Biochemist: The target is a peptidase S24-like protein from Paenibacillus, possibly a single domain of it: MGKFFYRVNDDGMSGDYIHDGDLVLISETQYVSPNEISAIASDLDISRILLRRVTTDGSVYILVPSNPEYELESREEILVVGKVIKKVI

The starting binder is a nanobody, numbered sequentially along its chain: QVQLQESGGGLVQPGGSLRLSCAASGTTVSSVSMGWYRQAPGKERELVASILVLGGEIYAESVEGRFTISRDNVKNTLYLQMNSLKPEDTAMYYCRDYGSKSWGQGTQVTVSS

The predicted pose of the binder on its target:
């Protein structure tokens, strides 16, 4: 599993100073840790990646944005493609 | 209607501790996901910590290991225990109810020598 750059396409993690248009470095992984920012494939477009913290709450995954204007999402299944390891620009 | 009132802020020296409280009405703190955010002058509001309905906790990297989010269902109050405070923790701290999208008015924390 390698690393790749990703151009952020929403403001969901602006509470971590990550904004639309920023470039981040993502380390490939299928695992989540609740305090890391996970890269999640969209179920509508696998070329689109969503950056969120992810944890379990009972039997579901909760996607937690750090931008308070974005809603928490619950999902029964997720496809994790990586985690953010640094903001490049 | 949900109302949130923060308290417990103040002036503290580096290395000190504070406990913030967020008294809630119109909701039950154990039935909703809630969080703490902070905003320093000239900066965006940033996530500090969240607690989910079943007790899952999330912390920003900058506070992990120093801050603890908790709640008291009897007092219907959300807490943030802040230890080993640093000047960069200086900010207005806000309580957030994710369910109703409500904010409190904020409580100021100032860490200064």
């Amino acid at each position: 599993m390698g690393k790749f750059f990703y151009r952020v396409n929403d403001d969901g993690m602006s509470g971590d100073y990550i904004h639309d248009g920023d470039l981040v470095l993502i380390s490939e992984t299928q695992y989540v840790s609740p305090n890391e920012i996970s890269a999640i494939a969209s179920d509508l477009d696998i070329s689109r990646i969503l950056l969120r913290r992810v944890t379990t709450d009972g039997s579901v995954y909760i996607l937690v944005p750090s931008n308070p204007e974005y809603e928490l999402e619950s999902r029964e299944e997720i496809l994790v493609v990586g985690k953010v390891i640094k903001k490049v620009i | 209607q949900v109302q949130l009132q923060e308290s417990g802020g103040g002036l503290v020296q580096p290395g000190g501790s504070l406990r913030l409280s967020c008294a809630a009405s119109g909701t039950t703190v154990s039935s909703v996901s809630m969080g703490w955010y902070r905003q320093a002058p000239g900066k965006e509001r940033e996530l500090v910590a969240s607690i989910l309905v079943l007790g899952g906790e999330i912390y920003a990297e900058s506070v992990e290991g120093r801050f603890t989010i908790s709640r008291d269902n009897v007092k219907n109050t959300l807490y943030l225990q802040m230890n080993s405070l640093k000047p960069e923790d200086t900010a207005m701290y806000y309580c957030r109810d994710y369910g109703s999208k409500s904010w409190g008015q904020g409580t100021q924390v100032t860490v200064s020598s």

Structural biologist: All the structures and effects here come from a prediction model, and real binding may differ.

Biochemist: How would you classify E57I, in CDR2: enhancing, neutral or detrimental?

Structural biologist: Enhancing, by prediction, so it becomes the working design. The binder's Glu57 only grazes target Pro34 and Asn35, and isoleucine likewise just brushes Pro34 and Thr55. The binder's neighbouring Ile58 gains contact with Pro34, so the benefit may be indirect.

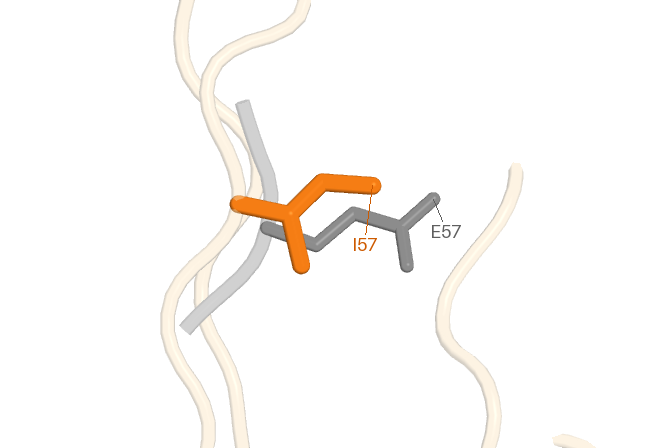
Close-up of E57I, with the old side chain gray and the new one orange; target residues, blue in these views, are too distant to be drawn here. In every panel, a dashed line is a polar contact in that particular model; only those that persist from model to model count as bonds in the text.

Biochemist: How does G55P/R96V alter the interaction?

Structural biologist: The predicted interaction is enhanced, and both replacements carry forward. In CDR2, Pro55 rests against target Asp57, replacing glycine's backbone hydrogen bond. In CDR3, Val96 gives up arginine's hydrogen bond to the target's Pro68 backbone, while binder Tyr98 gains contact with that proline. Binder Leu52 also shifts from target Asp57 and Ile62 to Thr55. Proline may steady the loop, but neither replacement can be credited separately.

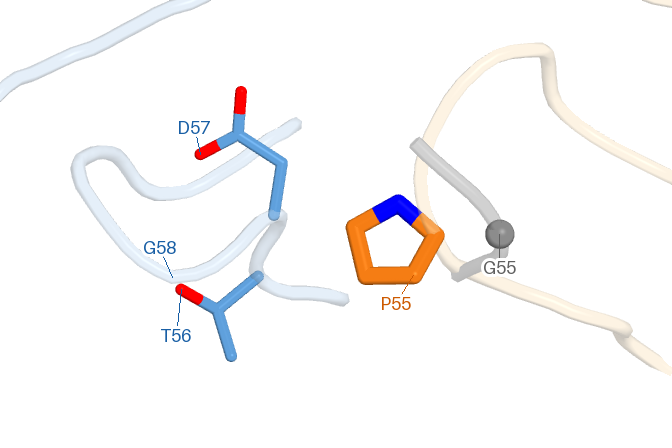
G55P beside target Thr56, Asp57 and Gly58.

Biochemist: Any binding benefit from Y98F?

Structural biologist: None. It's a large predicted liability. Phenylalanine lies against target Pro68 and Leu72 just as tyrosine does, although binder Leu52 and Ile58 lose touch with target Thr55. The missing hydroxyl seems to matter, but the local contacts don't show why.

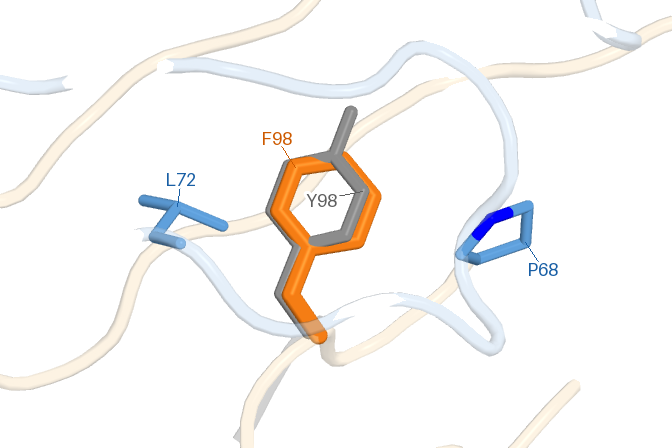
Y98F with target Pro68 and Leu72.

Biochemist: Tell me what P55Y does to affinity.

Structural biologist: It lowers the predicted affinity, so proline stays. Where Pro55 meets target Asp57, tyrosine also reaches Thr55 and Ile62 and makes a backbone hydrogen bond to Thr55. However, binder Leu52 and Ile58 lose that threonine. The larger residue may gain its contacts at its neighbours' expense.

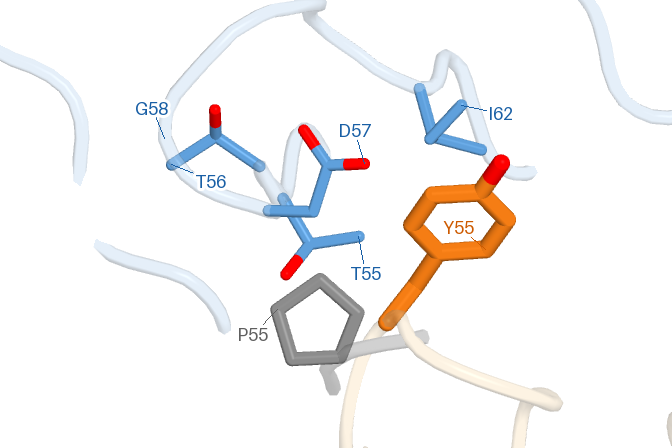
P55Y among target Thr55, Asp57 and Ile62.

Biochemist: Where would you place L52V, also in CDR2?

Structural biologist: Among the replacements predicted to enhance binding, and it joins the working design. Leucine touches target Thr55, whereas valine settles against Ile62 and Val64. Those are nonpolar side chains on the target's strands, and a shorter, branched residue probably fits them more snugly.

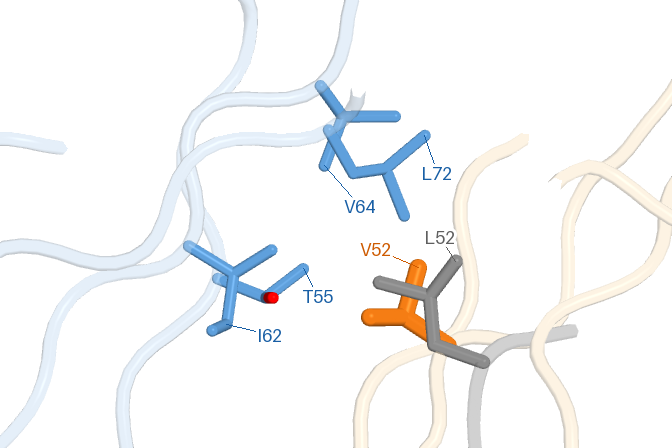
L52V near target Thr55, Ile62, Val64 and Leu72.

Biochemist: What happens to the interaction with L54P/K101Y?

Structural biologist: It's greatly diminished in the prediction, with no reliable placement of the binder. In the working design, CDR2's Leu54 touches target Ile62, while CDR3's Lys101 lies against Glu69 and forms a salt bridge with Glu71. Tyrosine removes that positive charge, and proline could distort CDR2. Either might be responsible.

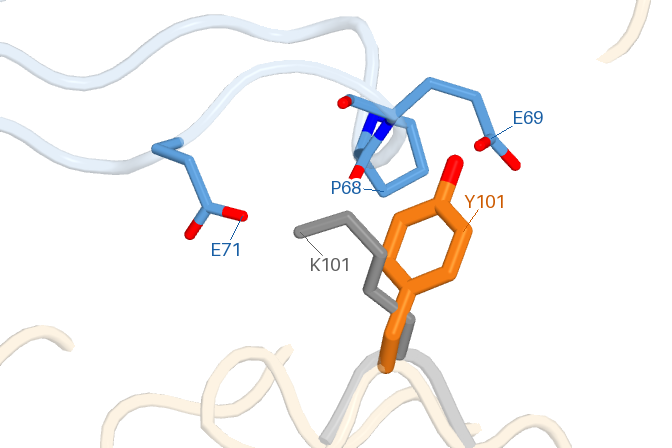
K101Y laid onto the earlier design's pose, with target Pro68, Glu69 and Glu71.

Biochemist: Does binding gain anything from I57S/Y59S?

Structural biologist: No, it's expected to suffer. Binder position 57 only skims target Asn35 with either side chain, and position 59 keeps its hydrogen bond to Asn35, which uses the backbone. Binder Pro55 and Glu64 even gain contacts, so the interface doesn't explain the decline. Perhaps the two small serines support CDR2 less well.

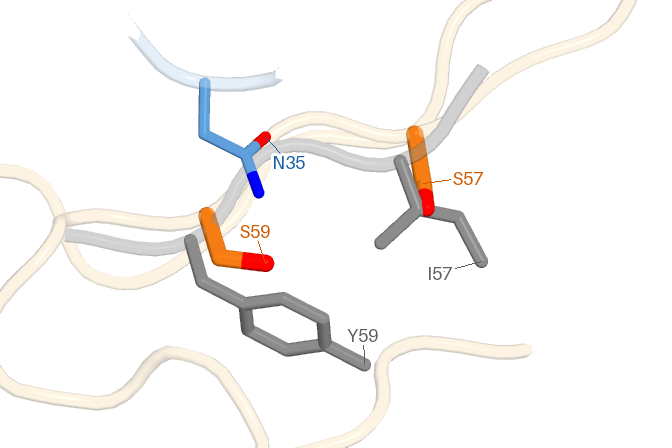
I57S and Y59S beside target Asn35.

Biochemist: What does Y98D/K101S do to affinity?

Structural biologist: It sharply lowers the predicted affinity, and the model cannot settle on a binding arrangement. The binder loses both the ring covering target Pro68 and Leu72 and the lysine paired with Glu71. Aspartate also brings negative charge toward an acidic loop. These are plausible causes, but this design can't separate them.

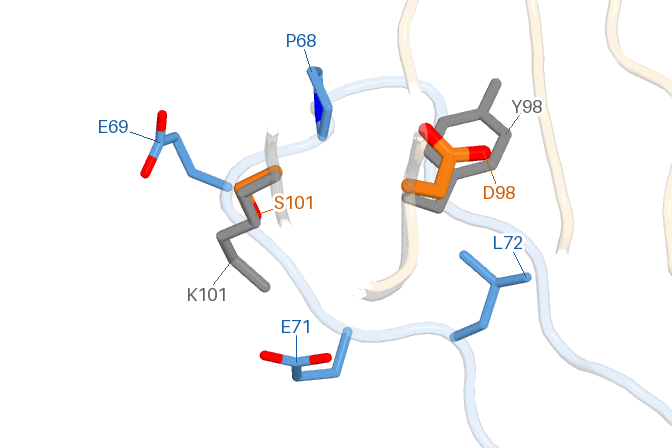
Y98D and K101S laid onto the earlier design's pose, with target Pro68, Glu69, Glu71 and Leu72.

Biochemist: Is L54F enhancing, neutral or detrimental?

Structural biologist: Neutral, as modelled, so the working design keeps leucine. Leu54 sits against target Ile62, while phenylalanine hardly reaches it. Loosening that contact costs little, which suggests it contributes only modestly.

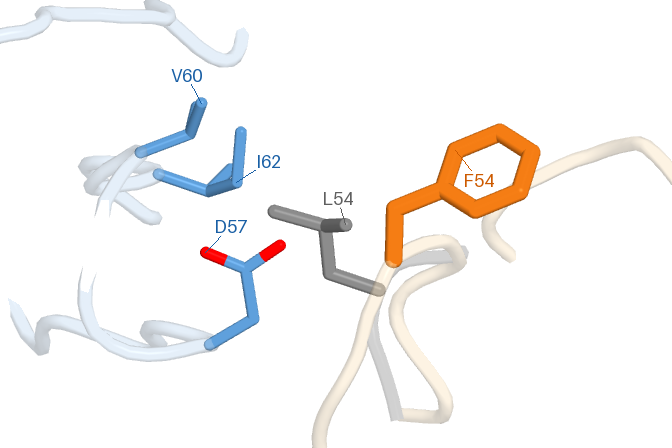
L54F near target Asp57, Val60 and Ile62.

Biochemist: How does Y98W change the interaction?

Structural biologist: The computed interaction is diminished, though less than with phenylalanine. Tryptophan keeps tyrosine's contacts with target Pro68 and Leu72 and adds Pro65, while binder Lys101 gains Pro68. Covering more surface isn't enough. Tyrosine's shape and polar tip may suit this site better than either alternative ring.

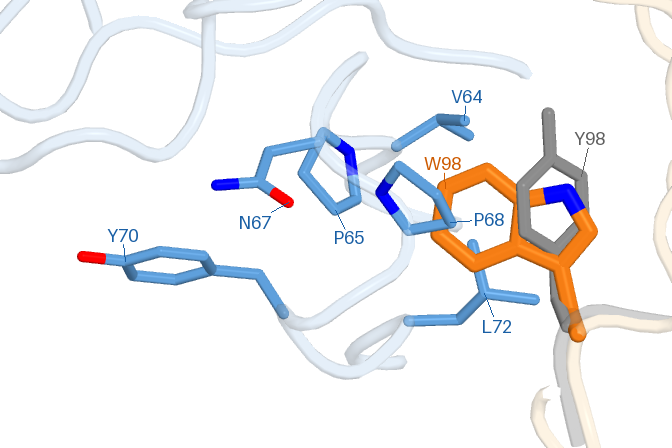
Y98W with target Pro65, Pro68 and Leu72.

Biochemist: Is there a binding benefit from L54I?

Structural biologist: No predicted benefit, and no harm. Isoleucine retains leucine's contact with target Ile62 and adds Thr56 and Asp57. As with phenylalanine, the position appears tolerant of a different hydrophobic shape. Leucine stays.

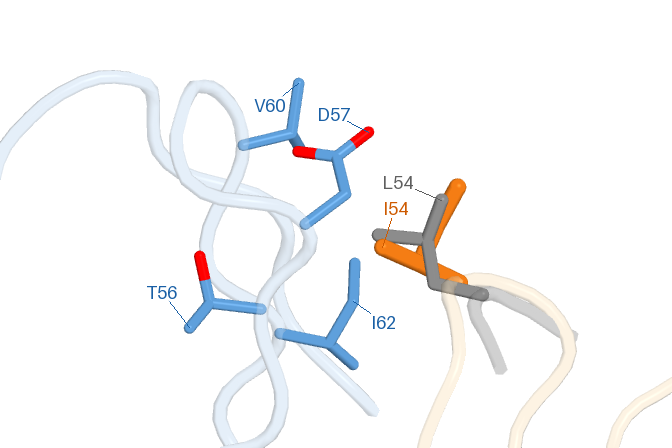
L54I near target Thr56, Asp57, Val60 and Ile62.

Biochemist: And the effect of G56Q, in CDR2, on affinity?

Structural biologist: It lowers it, according to the model. The binder's Gly56 scarcely meets target Thr55. Glutamine rests against that residue and hydrogen-bonds to it and to the Thr56 backbone, but binder Val52 loses target Ile62. The new polar contacts may not repay the disturbed hydrophobic fit, or the loop may need glycine's flexibility.

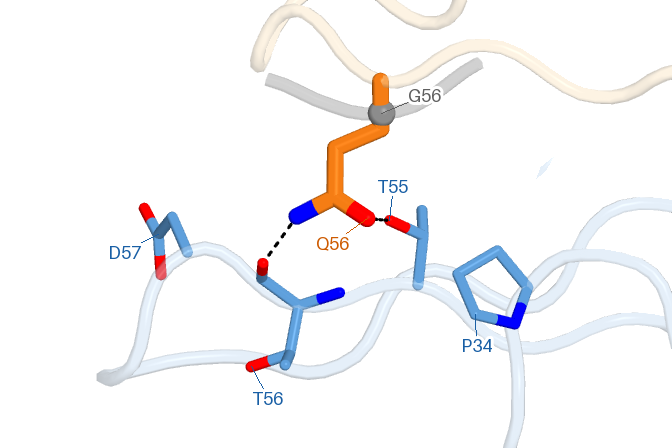
G56Q with target Pro34, Thr55, Thr56 and Asp57.

Biochemist: How would you class S33L, in CDR1?

Structural biologist: Strongly detrimental, by prediction. Serine only grazes target Leu72, and leucine makes fuller contact. Yet binder Tyr98 loses Leu72, Val52 loses target Ile62, and Ile58 loses target Thr55. The added bulk seems to displace more useful contacts in both of the other CDRs.

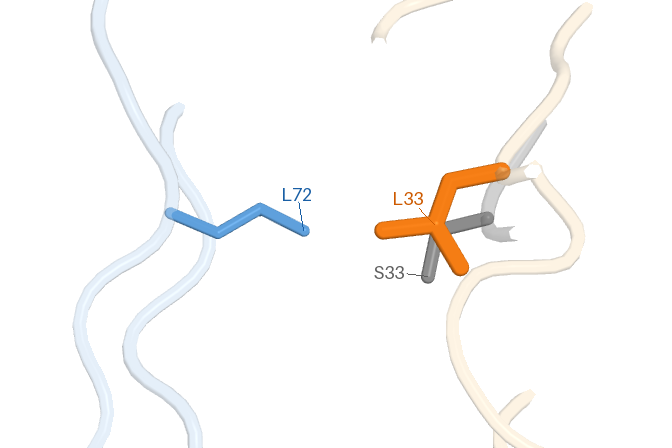
S33L beside target Leu72.

Biochemist: How is the interaction altered by G56H/V96Y?

Structural biologist: It's predicted to be greatly diminished. His56 reaches beyond glycine to target Thr55 and Thr56, hydrogen-bonding to the latter's backbone. Tyr96 touches target Pro68 and bonds to its backbone, where valine makes only a glancing contact. Meanwhile, binder Tyr98 loses Pro68, Lys101 loses target Glu69, and framework Glu44 loses target Tyr17. Crowding is plausible, though I can't assign it to either replacement.

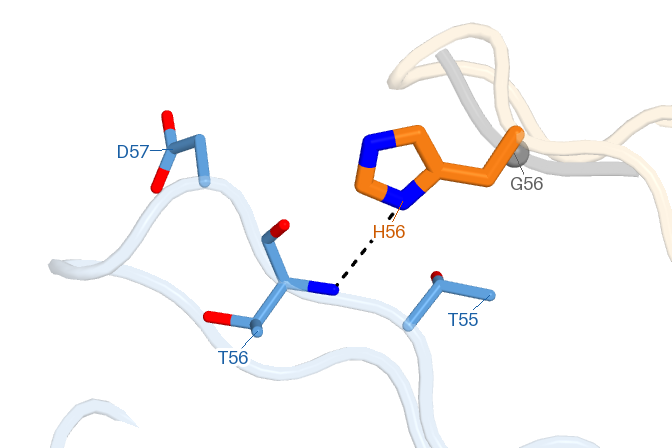
G56H near target Thr55, Thr56 and Asp57.

Biochemist: Would Y59W/K101T help binding?

Structural biologist: No, the pair is a large predicted liability, leaving the binder's placement uncertain. Threonine cannot reproduce Lys101's salt bridge to target Glu71. Tryptophan could in principle keep Tyr59's backbone hydrogen bond to target Asn35, so I suspect the lost lysine, but the larger ring might contribute too.

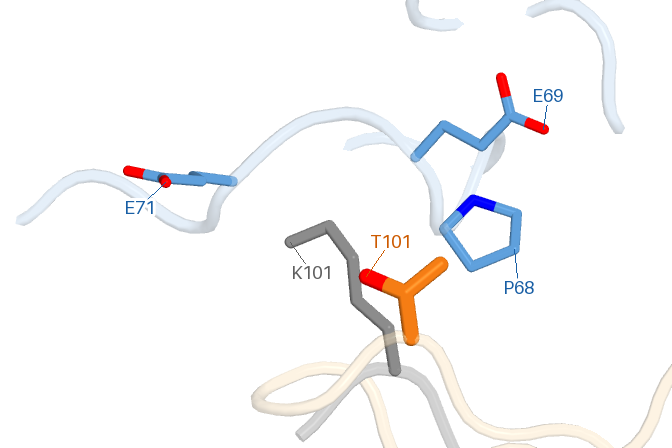
K101T with target Pro68, Glu69 and Glu71.

Biochemist: Tell me what K101D alone does to affinity.

Structural biologist: It lowers the expected affinity drastically, again with no dependable model of the complex. Aspartate puts a short, negative side chain where lysine meets target Glu69 and Glu71, probably turning attraction into repulsion. This isolates position 101 as important, although reversing a charge is a harsher test than removing it.

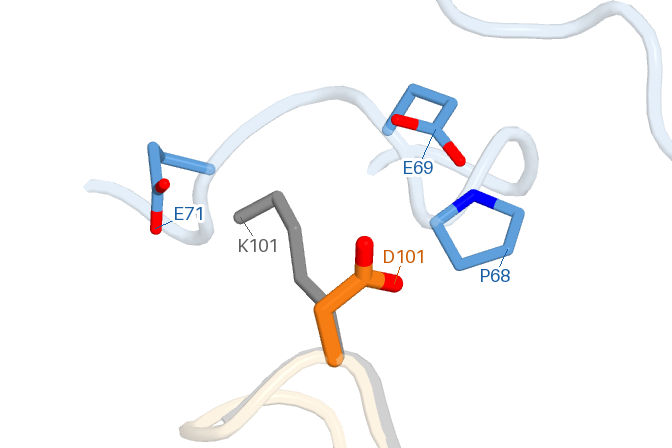
K101D laid onto the earlier design's pose, with target Pro68, Glu69 and Glu71.

Biochemist: Which category does S33D fall into?

Structural biologist: Neutral, in the prediction, so serine stays. Aspartate makes fuller contact with target Leu72 than serine does, as leucine did, but here the binder's other contacts survive. Its smaller size may be easier to accommodate, and touching Leu72 from this position brings no evident gain.

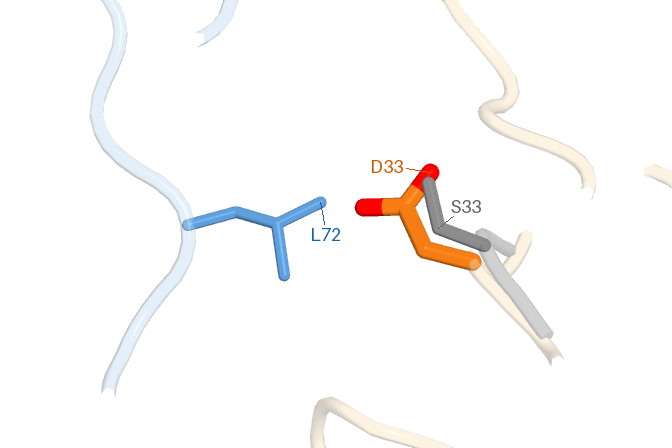
S33D beside target Leu72.

Biochemist: How does V96P affect the interaction?

Structural biologist: The modelled interaction is much diminished. Proline sits against target Pro68, which valine only brushes, but the salt bridge from binder Lys101 to target Glu71 disappears. Proline restricts the backbone and has no amide hydrogen, so it may reshape the base of CDR3 and misplace the lysine.

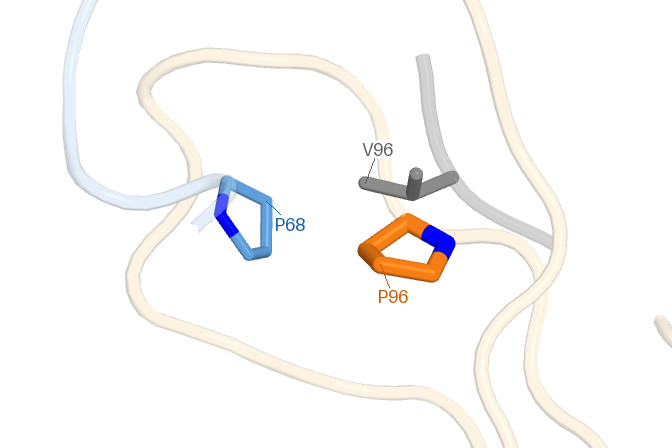
V96P beside target Pro68.

Biochemist: Any benefit to binding from Y98T/K101M?

Structural biologist: None. It's a severe predicted liability, and no convincing arrangement emerges. Threonine lacks Tyr98's broad face for target Pro68 and Leu72. Methionine has roughly lysine's reach but no charge to offer Glu71. Their separate costs remain unknown.

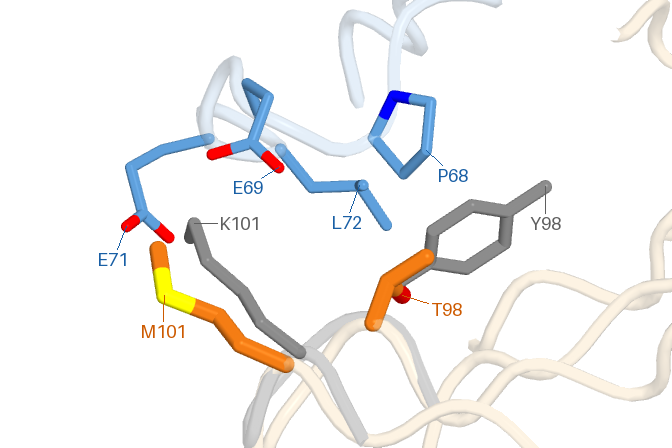
Y98T and K101M laid onto the earlier design's pose, with target Pro68, Glu69, Glu71 and Leu72.

Biochemist: Which design comes out best overall?

Structural biologist: The one carrying L52V/G55P/E57I/R96V. It is predicted to bind far better than the starting nanobody, with a confidently modelled interface. Its sequence is: QVQLQESGGGLVQPGGSLRLSCAASGTTVSSVSMGWYRQAPGKERELVASIVVLPGIIYAESVEGRFTISRDNVKNTLYLQMNSLKPEDTAMYYCVDYGSKSWGQGTQVTVSS

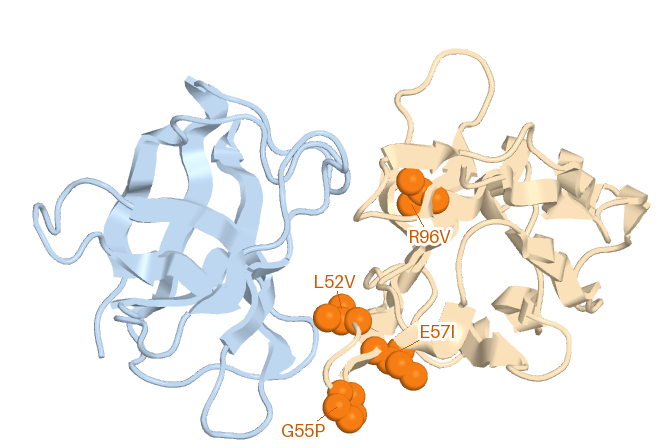
The whole final complex, with the target pale blue, the binder pale orange and the side chains that differ from the start as orange spheres.

Biochemist: So what does this target want from a binder?

Structural biologist: In CDR3, the predictions favor tyrosine at 98 against target Pro68 and Leu72, and a long, positive side chain at 101, with lysine facing Glu69 and Glu71. In CDR2 they favor nonpolar residues on the target's strands: a compact Val52 against Ile62 and Val64, and Ile58 against Arg53, Thr55 and Val64. Binder position 54 accepts leucine, isoleucine or phenylalanine. Ile57 helps despite little direct contact, while Pro55 and Val96 are supported as a pair.

The framework also carries the modelled interface, though these positions are not varied. Binder Tyr37 and Trp103 flank target Pro68, Glu44 and Glu46 hydrogen-bond to target His19 and Tyr17 respectively, and Leu47 pairs backbone to backbone with target Gly15. Binder Glu64, together with the backbone of CDR2's Tyr59, holds target Asn35.

The predictions argue against giving up the binder's Lys101 salt bridge, swapping Tyr98 even for another aromatic, placing proline at 96, or adding leucine at 33, tyrosine at 55 or a large side chain at 56. They favor preserving the existing fit over adding contacts that displace it.